Engineer: The target is a Mycobacterium anti-anti-sigma regulatory factor: MAPALTLNTDRGADGTPRVVVAGEIDLSNTAELTRALIDARAGSRAPMTVDLSAVKYIDSAGINVLFDHAEEIDRLHVIVHPLLFRVLTISGLSKIAIVESADPPLDGHGPGS

The starting design is a 63-residue minibinder: NPKSFLDLFSKEELEEFKKIFVKYAGTEEEFEKLIKEIEREYPTVKEQREYFLSIMVPLLKKQ

Modelled complex:
């Protein structure tokens, strides 16, 4: 019944914290997401990345968690599944974070101009 | 001092949101009323965002 959520914290090649998320994000598991982001930040405002490329569903509670942390971080980079790119864009997250689609143009850039 | 969710967006971005709304949900006039209702009925940016998304996210999934 509850959606599975997988959280893995590592560091990018430049040493920035990175939280990799898989599954679905909703009110039932936002506390886990919040804890992972807090732990990865370790009290710092330094840039970090949240990789949501394996997340196909996020509700408003999950989006609120991203907004809360984006206000506390100098540069939050959010990588999103193509299905959610427009959802996160219309939420206004791209006004306070760098939001990028995880669908790189290996076979052509999808959205067009 | 606008502490309004919709003030985050340019006119061009709001026009894009309106096009999505009109395609799947209503009329341009109804979208304009929605915009005004959001600011009237919900005092915080967070509440305004939640309400706006509750309407728009299902429409995005119809694409």
């Amino acid at each position: 019944m509850a959606p599975a959520l997988t959280l893995n914290t590592d560091r990018g090649a430049d040493g920035t914290p990175r939280v990799v998320v898989a599954g679905e994000i909703d009110l039932s598991n936002t506390a886990e997401l919040t804890r992972a982001l807090i732990d990865a930040r370790a009290g710092s405002r330094a840039p970090m990345t949240v990789d949501l490329s394996a997340v196909k569903y996020i509700d408003s509670a999950g989006i609120n968690v991203l907004f809360d942390h984006a206000e506390e971080i100098d540069r939050l980079h959010v990588i999103v599944h193509p299905l959610l790119f427009r959802v996160l864009t219309i939420s206004g997250l791209s006004k306070i974070a760098i939001v990028e689609s995880a669908d790189p143009p290996l076979d052509g850039h999808g959205p067009g101009s | 001092n606008p502490k309004s969710f919709l003030d985050l967006f340019s006119k061009e971005e709001l026009e894009e949101f309106k096009k999505i709304f009109v395609k799947y949900a209503g009329t341009e006039e109804e979208f304009e009323k929605l915009i005004k209702e959001i600011e009237r009925e919900y005092p915080t940016v967070k509440e305004q965002r939640e309400y706006f998304l509750s309407i728009m996210v299902p429409l995005l999934k119809k694409q």

How does it sit?

Analyst: All structures and outcomes here are computed predictions, untested by experiment. The binder's third helix lies along target Ile63, Asn64, Phe67, Arg86, Val87, Ile90 and Ser91. Its opening loop and first helix meet target Ile90, Ser91, Gly92 and Lys95.

Engineer: In the first helix, Phe17 rests on target Ile90 and Ile20 grazes target Arg86. What do F17Y and I20L do to the complex?

Analyst: They are predicted to weaken it. Tyr17 adds a hydrogen bond to target Ile90's backbone, but Leu20 loses contact, the binder shifts, and its Glu13 loses a salt bridge to target Lys95.

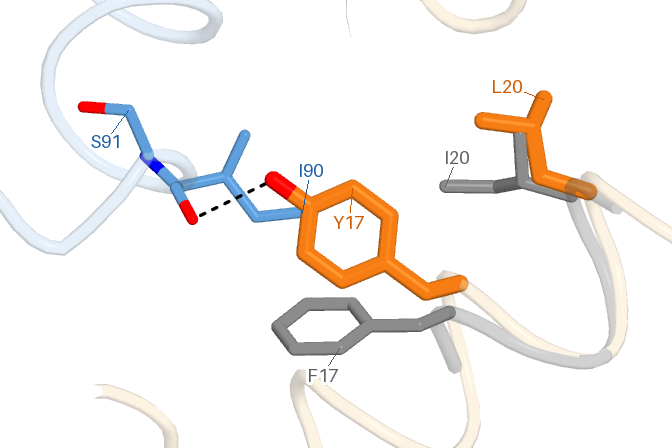
F17Y and I20L near target Ile90 and Ser91, with old side chains gray, new ones orange and target residues blue. In every panel, a dashed line is a polar contact in that particular model; the text counts only contacts that most of the models share.

Engineer: Loop residue Leu8 brushes target Lys95; third-helix Arg49 hydrogen-bonds to target Asn64 and touches Phe67 and Ser91. Do L8A and R49I make a weaker binder?

Analyst: Yes, far weaker in prediction, with no reliable placement. Losing arginine's contacts is a plausible cause, though the swaps are not separated.

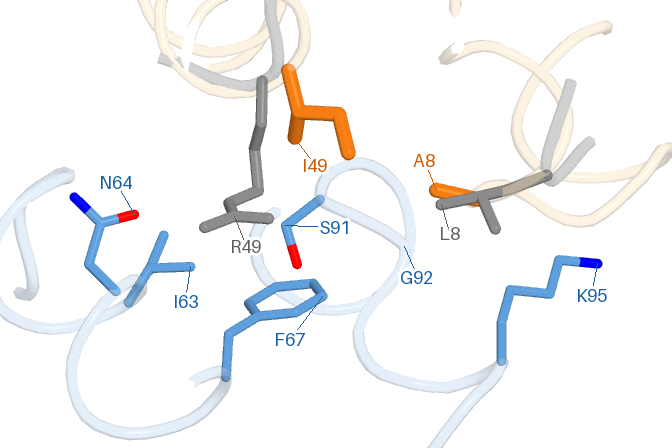
R49I and L8A with target Asn64, Phe67, Ser91 and Lys95.

Engineer: Third-helix Ser54 has no lasting target contact. Would S54E be worth keeping?

Analyst: No, predicted binding declines sharply, and the docking becomes uncertain. The contacts don't explain why.

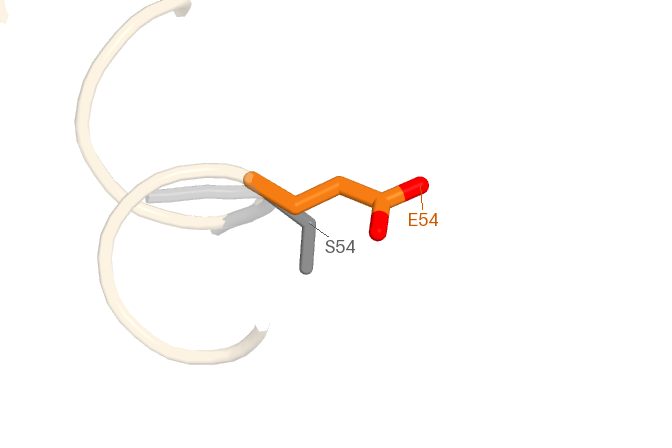
S54E, with no target residue close enough to show.

Engineer: Leu8 grazes target Lys95, and third-helix Phe52 meets target Ile90. True or false: L8H with F52M loosens modelled binding against the running best.

Analyst: True. His8 still grazes that lysine, but Met52 loses the isoleucine, suggesting a cost in nonpolar packing.

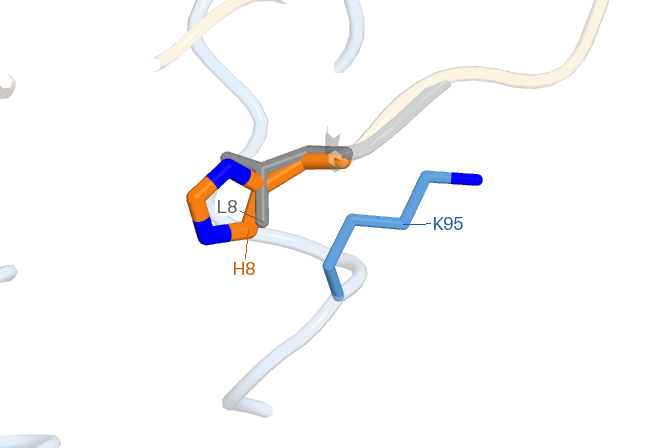
L8H beside target Lys95.

Engineer: Third-helix Tyr51 makes no consistent target contact. Is the effect of Y51F on predicted affinity positive, negative or null?

Analyst: Strongly negative. Removing the hydroxyl leaves no dependable binding arrangement, which the interface contacts cannot explain.

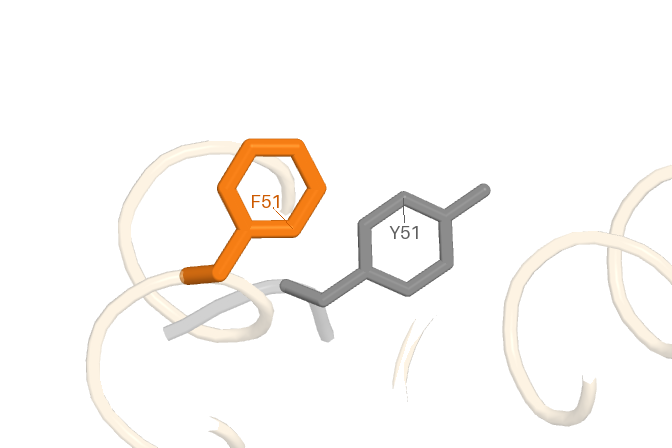
Y51F, with no target residue within drawing range.

Engineer: Phe17 touches target Ile90, and third-helix Lys46 touches target Asn64. What do F17Q and K46E do to the complex?

Analyst: They weaken it in the model. Both contacts persist and Glu46 adds a hydrogen bond to that asparagine, but binder Phe9 leaves target Lys95. The lost ring or reversed charge may outweigh the bond.

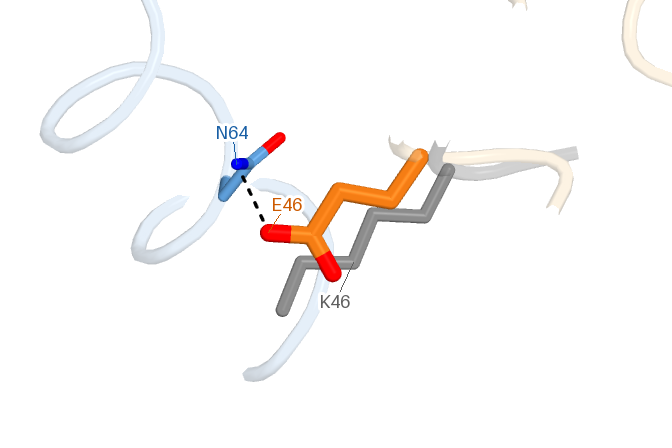
K46E beside target Asn64.

Engineer: Ile20 only skims target Arg86. Does I20L alone make a weaker binder?

Analyst: Yes, weaker as computed. Leu20 loses contact and the binder shifts, loosening its loop and bringing its Glu50 near the like-charged target Asp68. Both I20L variants shift, so isoleucine's shape may help position the binder.

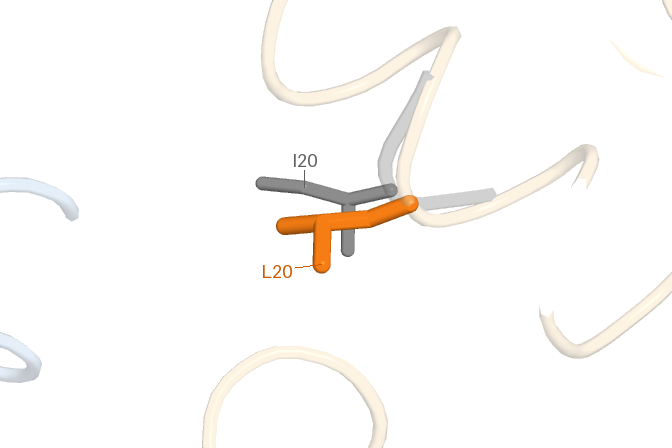
I20L, with no target residue near enough to draw.

Engineer: Loop residue Phe9 lies against target Gly92 and Lys95; third-helix Leu60 covers target Arg86, Val87 and Ile90. Are F9Q and L60E worth adopting?

Analyst: No, expected binding falls steeply. Glu60 forms a salt bridge with target Arg86, but Gln9 makes only glancing contact, and binder Phe52 and Met56 leave target Ile90. One charge pair apparently cannot replace that packing.

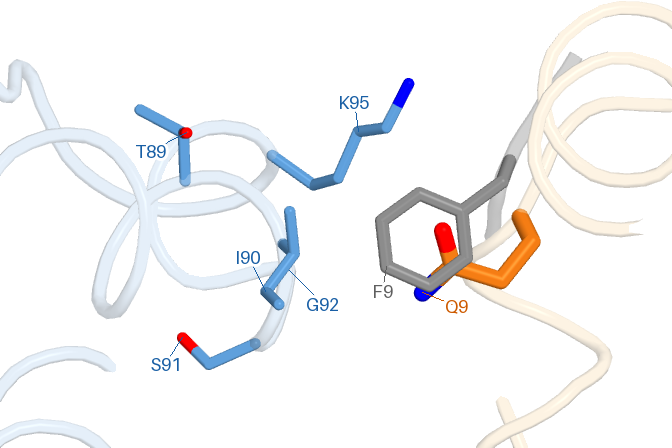
F9Q near target Ser91, Gly92 and Lys95.

Engineer: Take Leu60 again, on target Arg86, Val87 and Ile90. True or false: the L60H variant binds less tightly in prediction.

Analyst: False; it is predicted to bind more tightly and becomes the running best. His60 keeps those contacts and hydrogen-bonds to the arginine. The binder shifts, bringing its Phe5 onto target Phe67. Adding a polar bond while preserving packing probably helps.

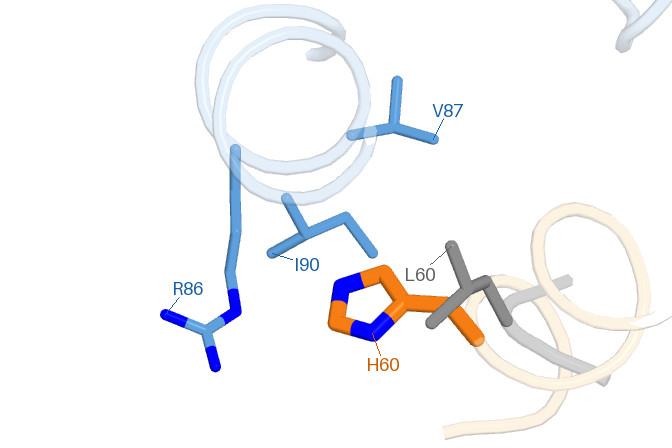
L60H with target Arg86, Val87 and Ile90.

Engineer: In the third helix, Glu50 now touches target Asn64, and Leu53 meets target Phe67 and Ser91. Is the effect of E50Q with L53F positive, negative or null?

Analyst: Strongly negative for predicted affinity, with no trustworthy placement. Phenylalanine may crowd the interface, though this round doesn't isolate it.

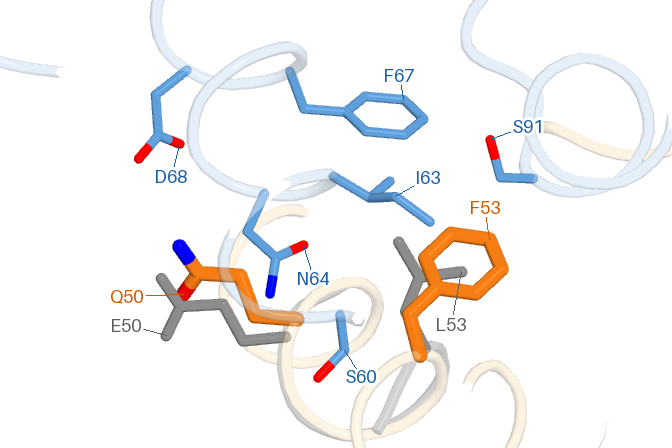
L53F and E50Q near target Asn64, Phe67 and Ser91.

Engineer: Arg49 now forms salt bridges with target Asp68 and Glu71, besides contacting Asn64 and Phe67. What does R49N do to the complex?

Analyst: It greatly weakens the modelled complex, leaving the docking unresolved. Short, neutral asparagine presumably cannot serve that acidic patch.

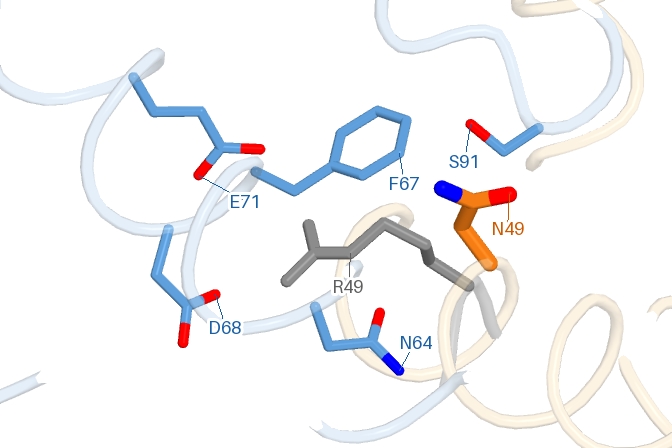
R49N with target Asn64, Phe67, Asp68 and Glu71.

Engineer: Lys46 forms a salt bridge with target Asp68. Does K46F make a weaker binder?

Analyst: Yes, a much weaker one is predicted, with no clear placement. Phenylalanine cannot pair with the acid, which likely matters.

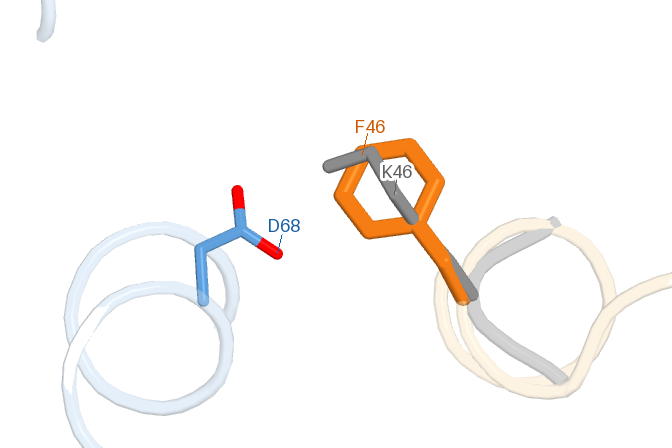
K46F beside target Asp68.

Engineer: First-helix Glu16 has no stable target contact, while Glu50 touches target Asn64. Would E16Q with E50D be worth keeping?

Analyst: No, computed binding declines. Gln16 stays unengaged and Asp50 gains a hydrogen bond to that asparagine, so the contacts leave the decline unexplained.

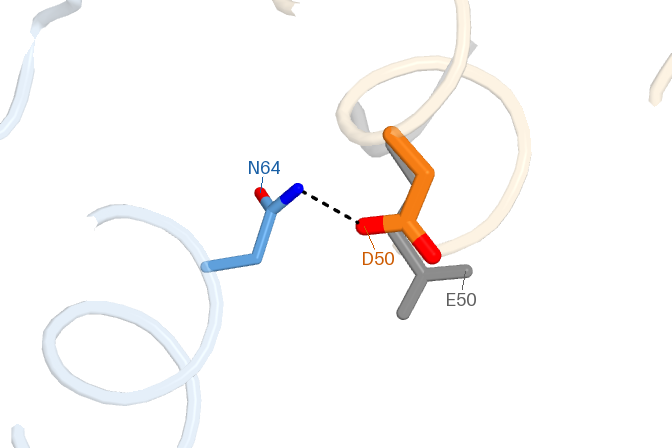
E50D beside target Asn64.

Engineer: Phe9 now sits against target Ser91, Gly92 and Lys95. True or false: F9Y loosens predicted binding.

Analyst: True, by a wide margin, and no convincing arrangement emerges. The site may lack room for an added hydroxyl.

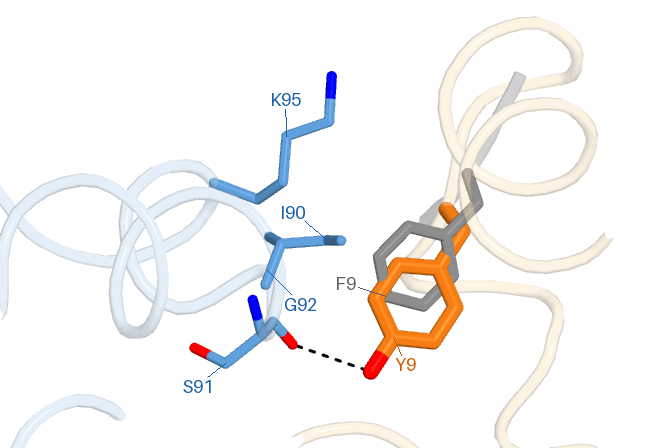
F9Y near target Ser91, Gly92 and Lys95.

Engineer: First-helix Glu13 pairs with target Lys95, and Ser54 now grazes target Ser60. Is the effect of E13D with S54D positive, negative or null?

Analyst: Strongly negative for modelled affinity. Asp13 keeps the salt bridge and Asp54 hydrogen-bonds to target Ser60, but binder Phe5, Leu8 and Val57 lose contacts. Together with S54E, this suggests acids suit position 54 poorly.

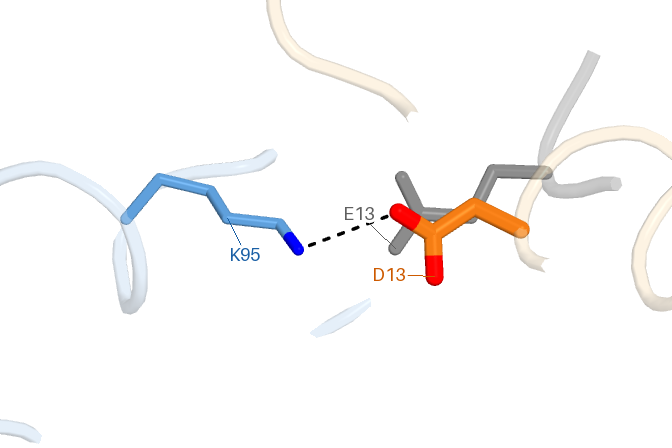
E13D beside target Lys95.

Engineer: Glu13 bridges to target Lys95, and Arg49 to target Asp68 and Glu71. What do E13I and R49M do to the complex?

Analyst: They weaken it severely in prediction, and its geometry becomes uncertain. Both swaps remove charge partners, so either could be responsible.

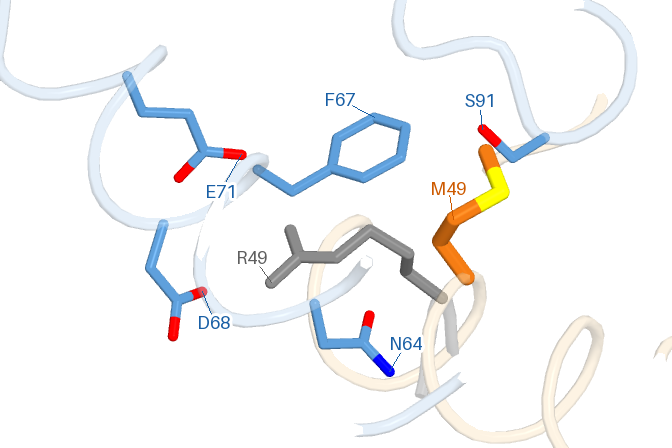
R49M with target Asn64, Phe67, Asp68 and Glu71.

Engineer: Phe9 contacts target Ser91, Gly92 and Lys95; binder Glu16 has no regular partner. Do F9L and E16K make a weaker binder?

Analyst: Yes, far weaker as modelled, with no reliable docking. Leucine may not replace the flat ring, though the charge reversal could also contribute.

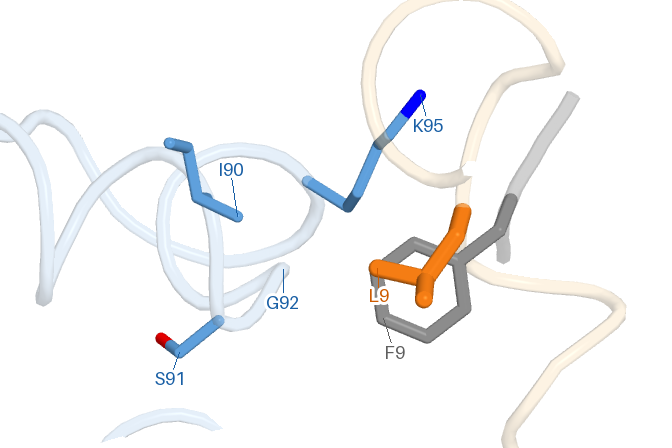
F9L near target Ser91, Gly92 and Lys95.

Engineer: Loop residue Lys3 has no lasting target contact, and third-helix Lys61 hydrogen-bonds to target Ile58's backbone. Are K3L and K61Y worth adopting?

Analyst: Yes, predicted binding improves, and both join the running best. Tyr61 keeps the bond and adds packing against target Tyr57 and Val87, while Leu3 stays unengaged. That points toward the tyrosine, but neither swap is isolated.

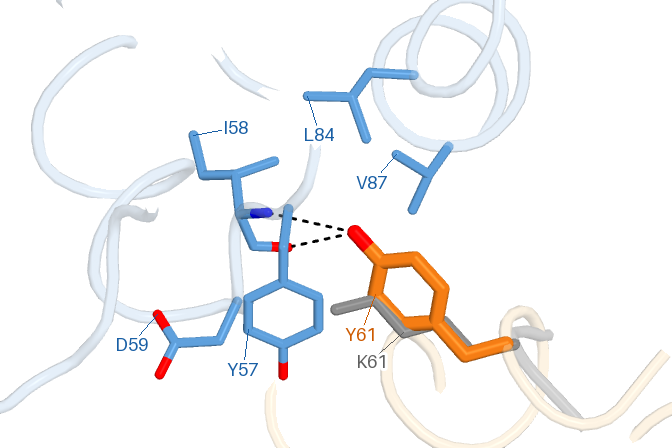
K61Y with target Tyr57, Ile58, Leu84 and Val87.

Engineer: First-helix Lys23 has no consistent target contact, and His60 now rests only on target Ile90. True or false: K23Q with H60L loosens modelled binding.

Analyst: False; modelled binding tightens, and both carry forward. Leu60 touches target Val87 and Ile90, binder Gln63 gains a hydrogen bond to target Arg86, and Gln23 remains unengaged. Leucine may fit better once binder Tyr61 is alongside, though K23Q could contribute.

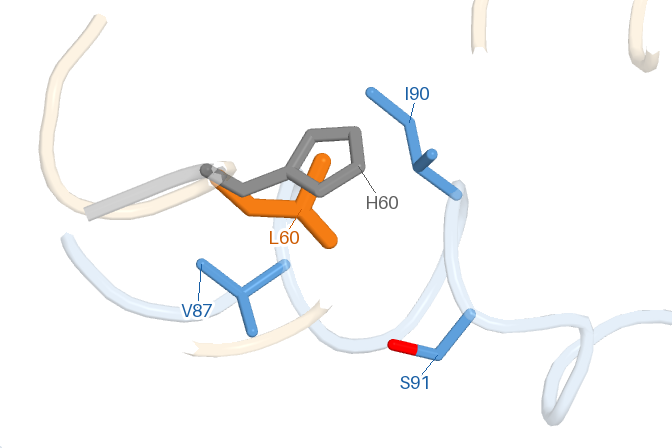
H60L with target Val87, Ile90 and Ser91.

Engineer: Which design is best overall?

Analyst: The one carrying K3L, K23Q and K61Y, with Leu60 restored: NPLSFLDLFSKEELEEFKKIFVQYAGTEEEFEKLIKEIEREYPTVKEQREYFLSIMVPLLYKQ

It is predicted to bind far better than the start, with a confidently modelled interface.

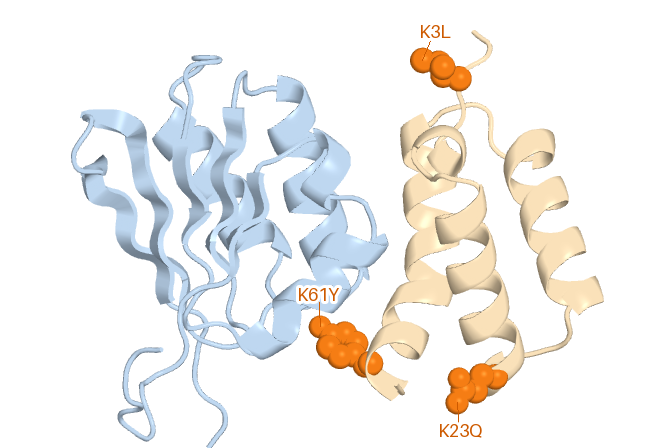
The final complex, with the target pale blue, the binder pale orange and the K3L, K23Q and K61Y side chains as orange spheres.

Engineer: What does this target want from a binder?

Analyst: The predictions favor long, positive side chains at binder positions 46 and 49, facing target Asp68 and Glu71, and phenylalanine at 9 against target Ser91, Gly92 and Lys95, with binder Glu13 pairing with that lysine. They favor nonpolar packing from binder Phe17, Leu53 and Leu60 across target Phe67, Val87 and Ile90, though histidine can serve at 60 depending on its neighbors. Binder Tyr61 extends that surface to target Tyr57 and Leu84 while keeping a backbone hydrogen bond.

They argue against acids at binder position 54, trading packing for a lone polar contact, and assuming that conservative swaps are safe, even at binder Ile20 and Tyr51, which make little or no contact with the target.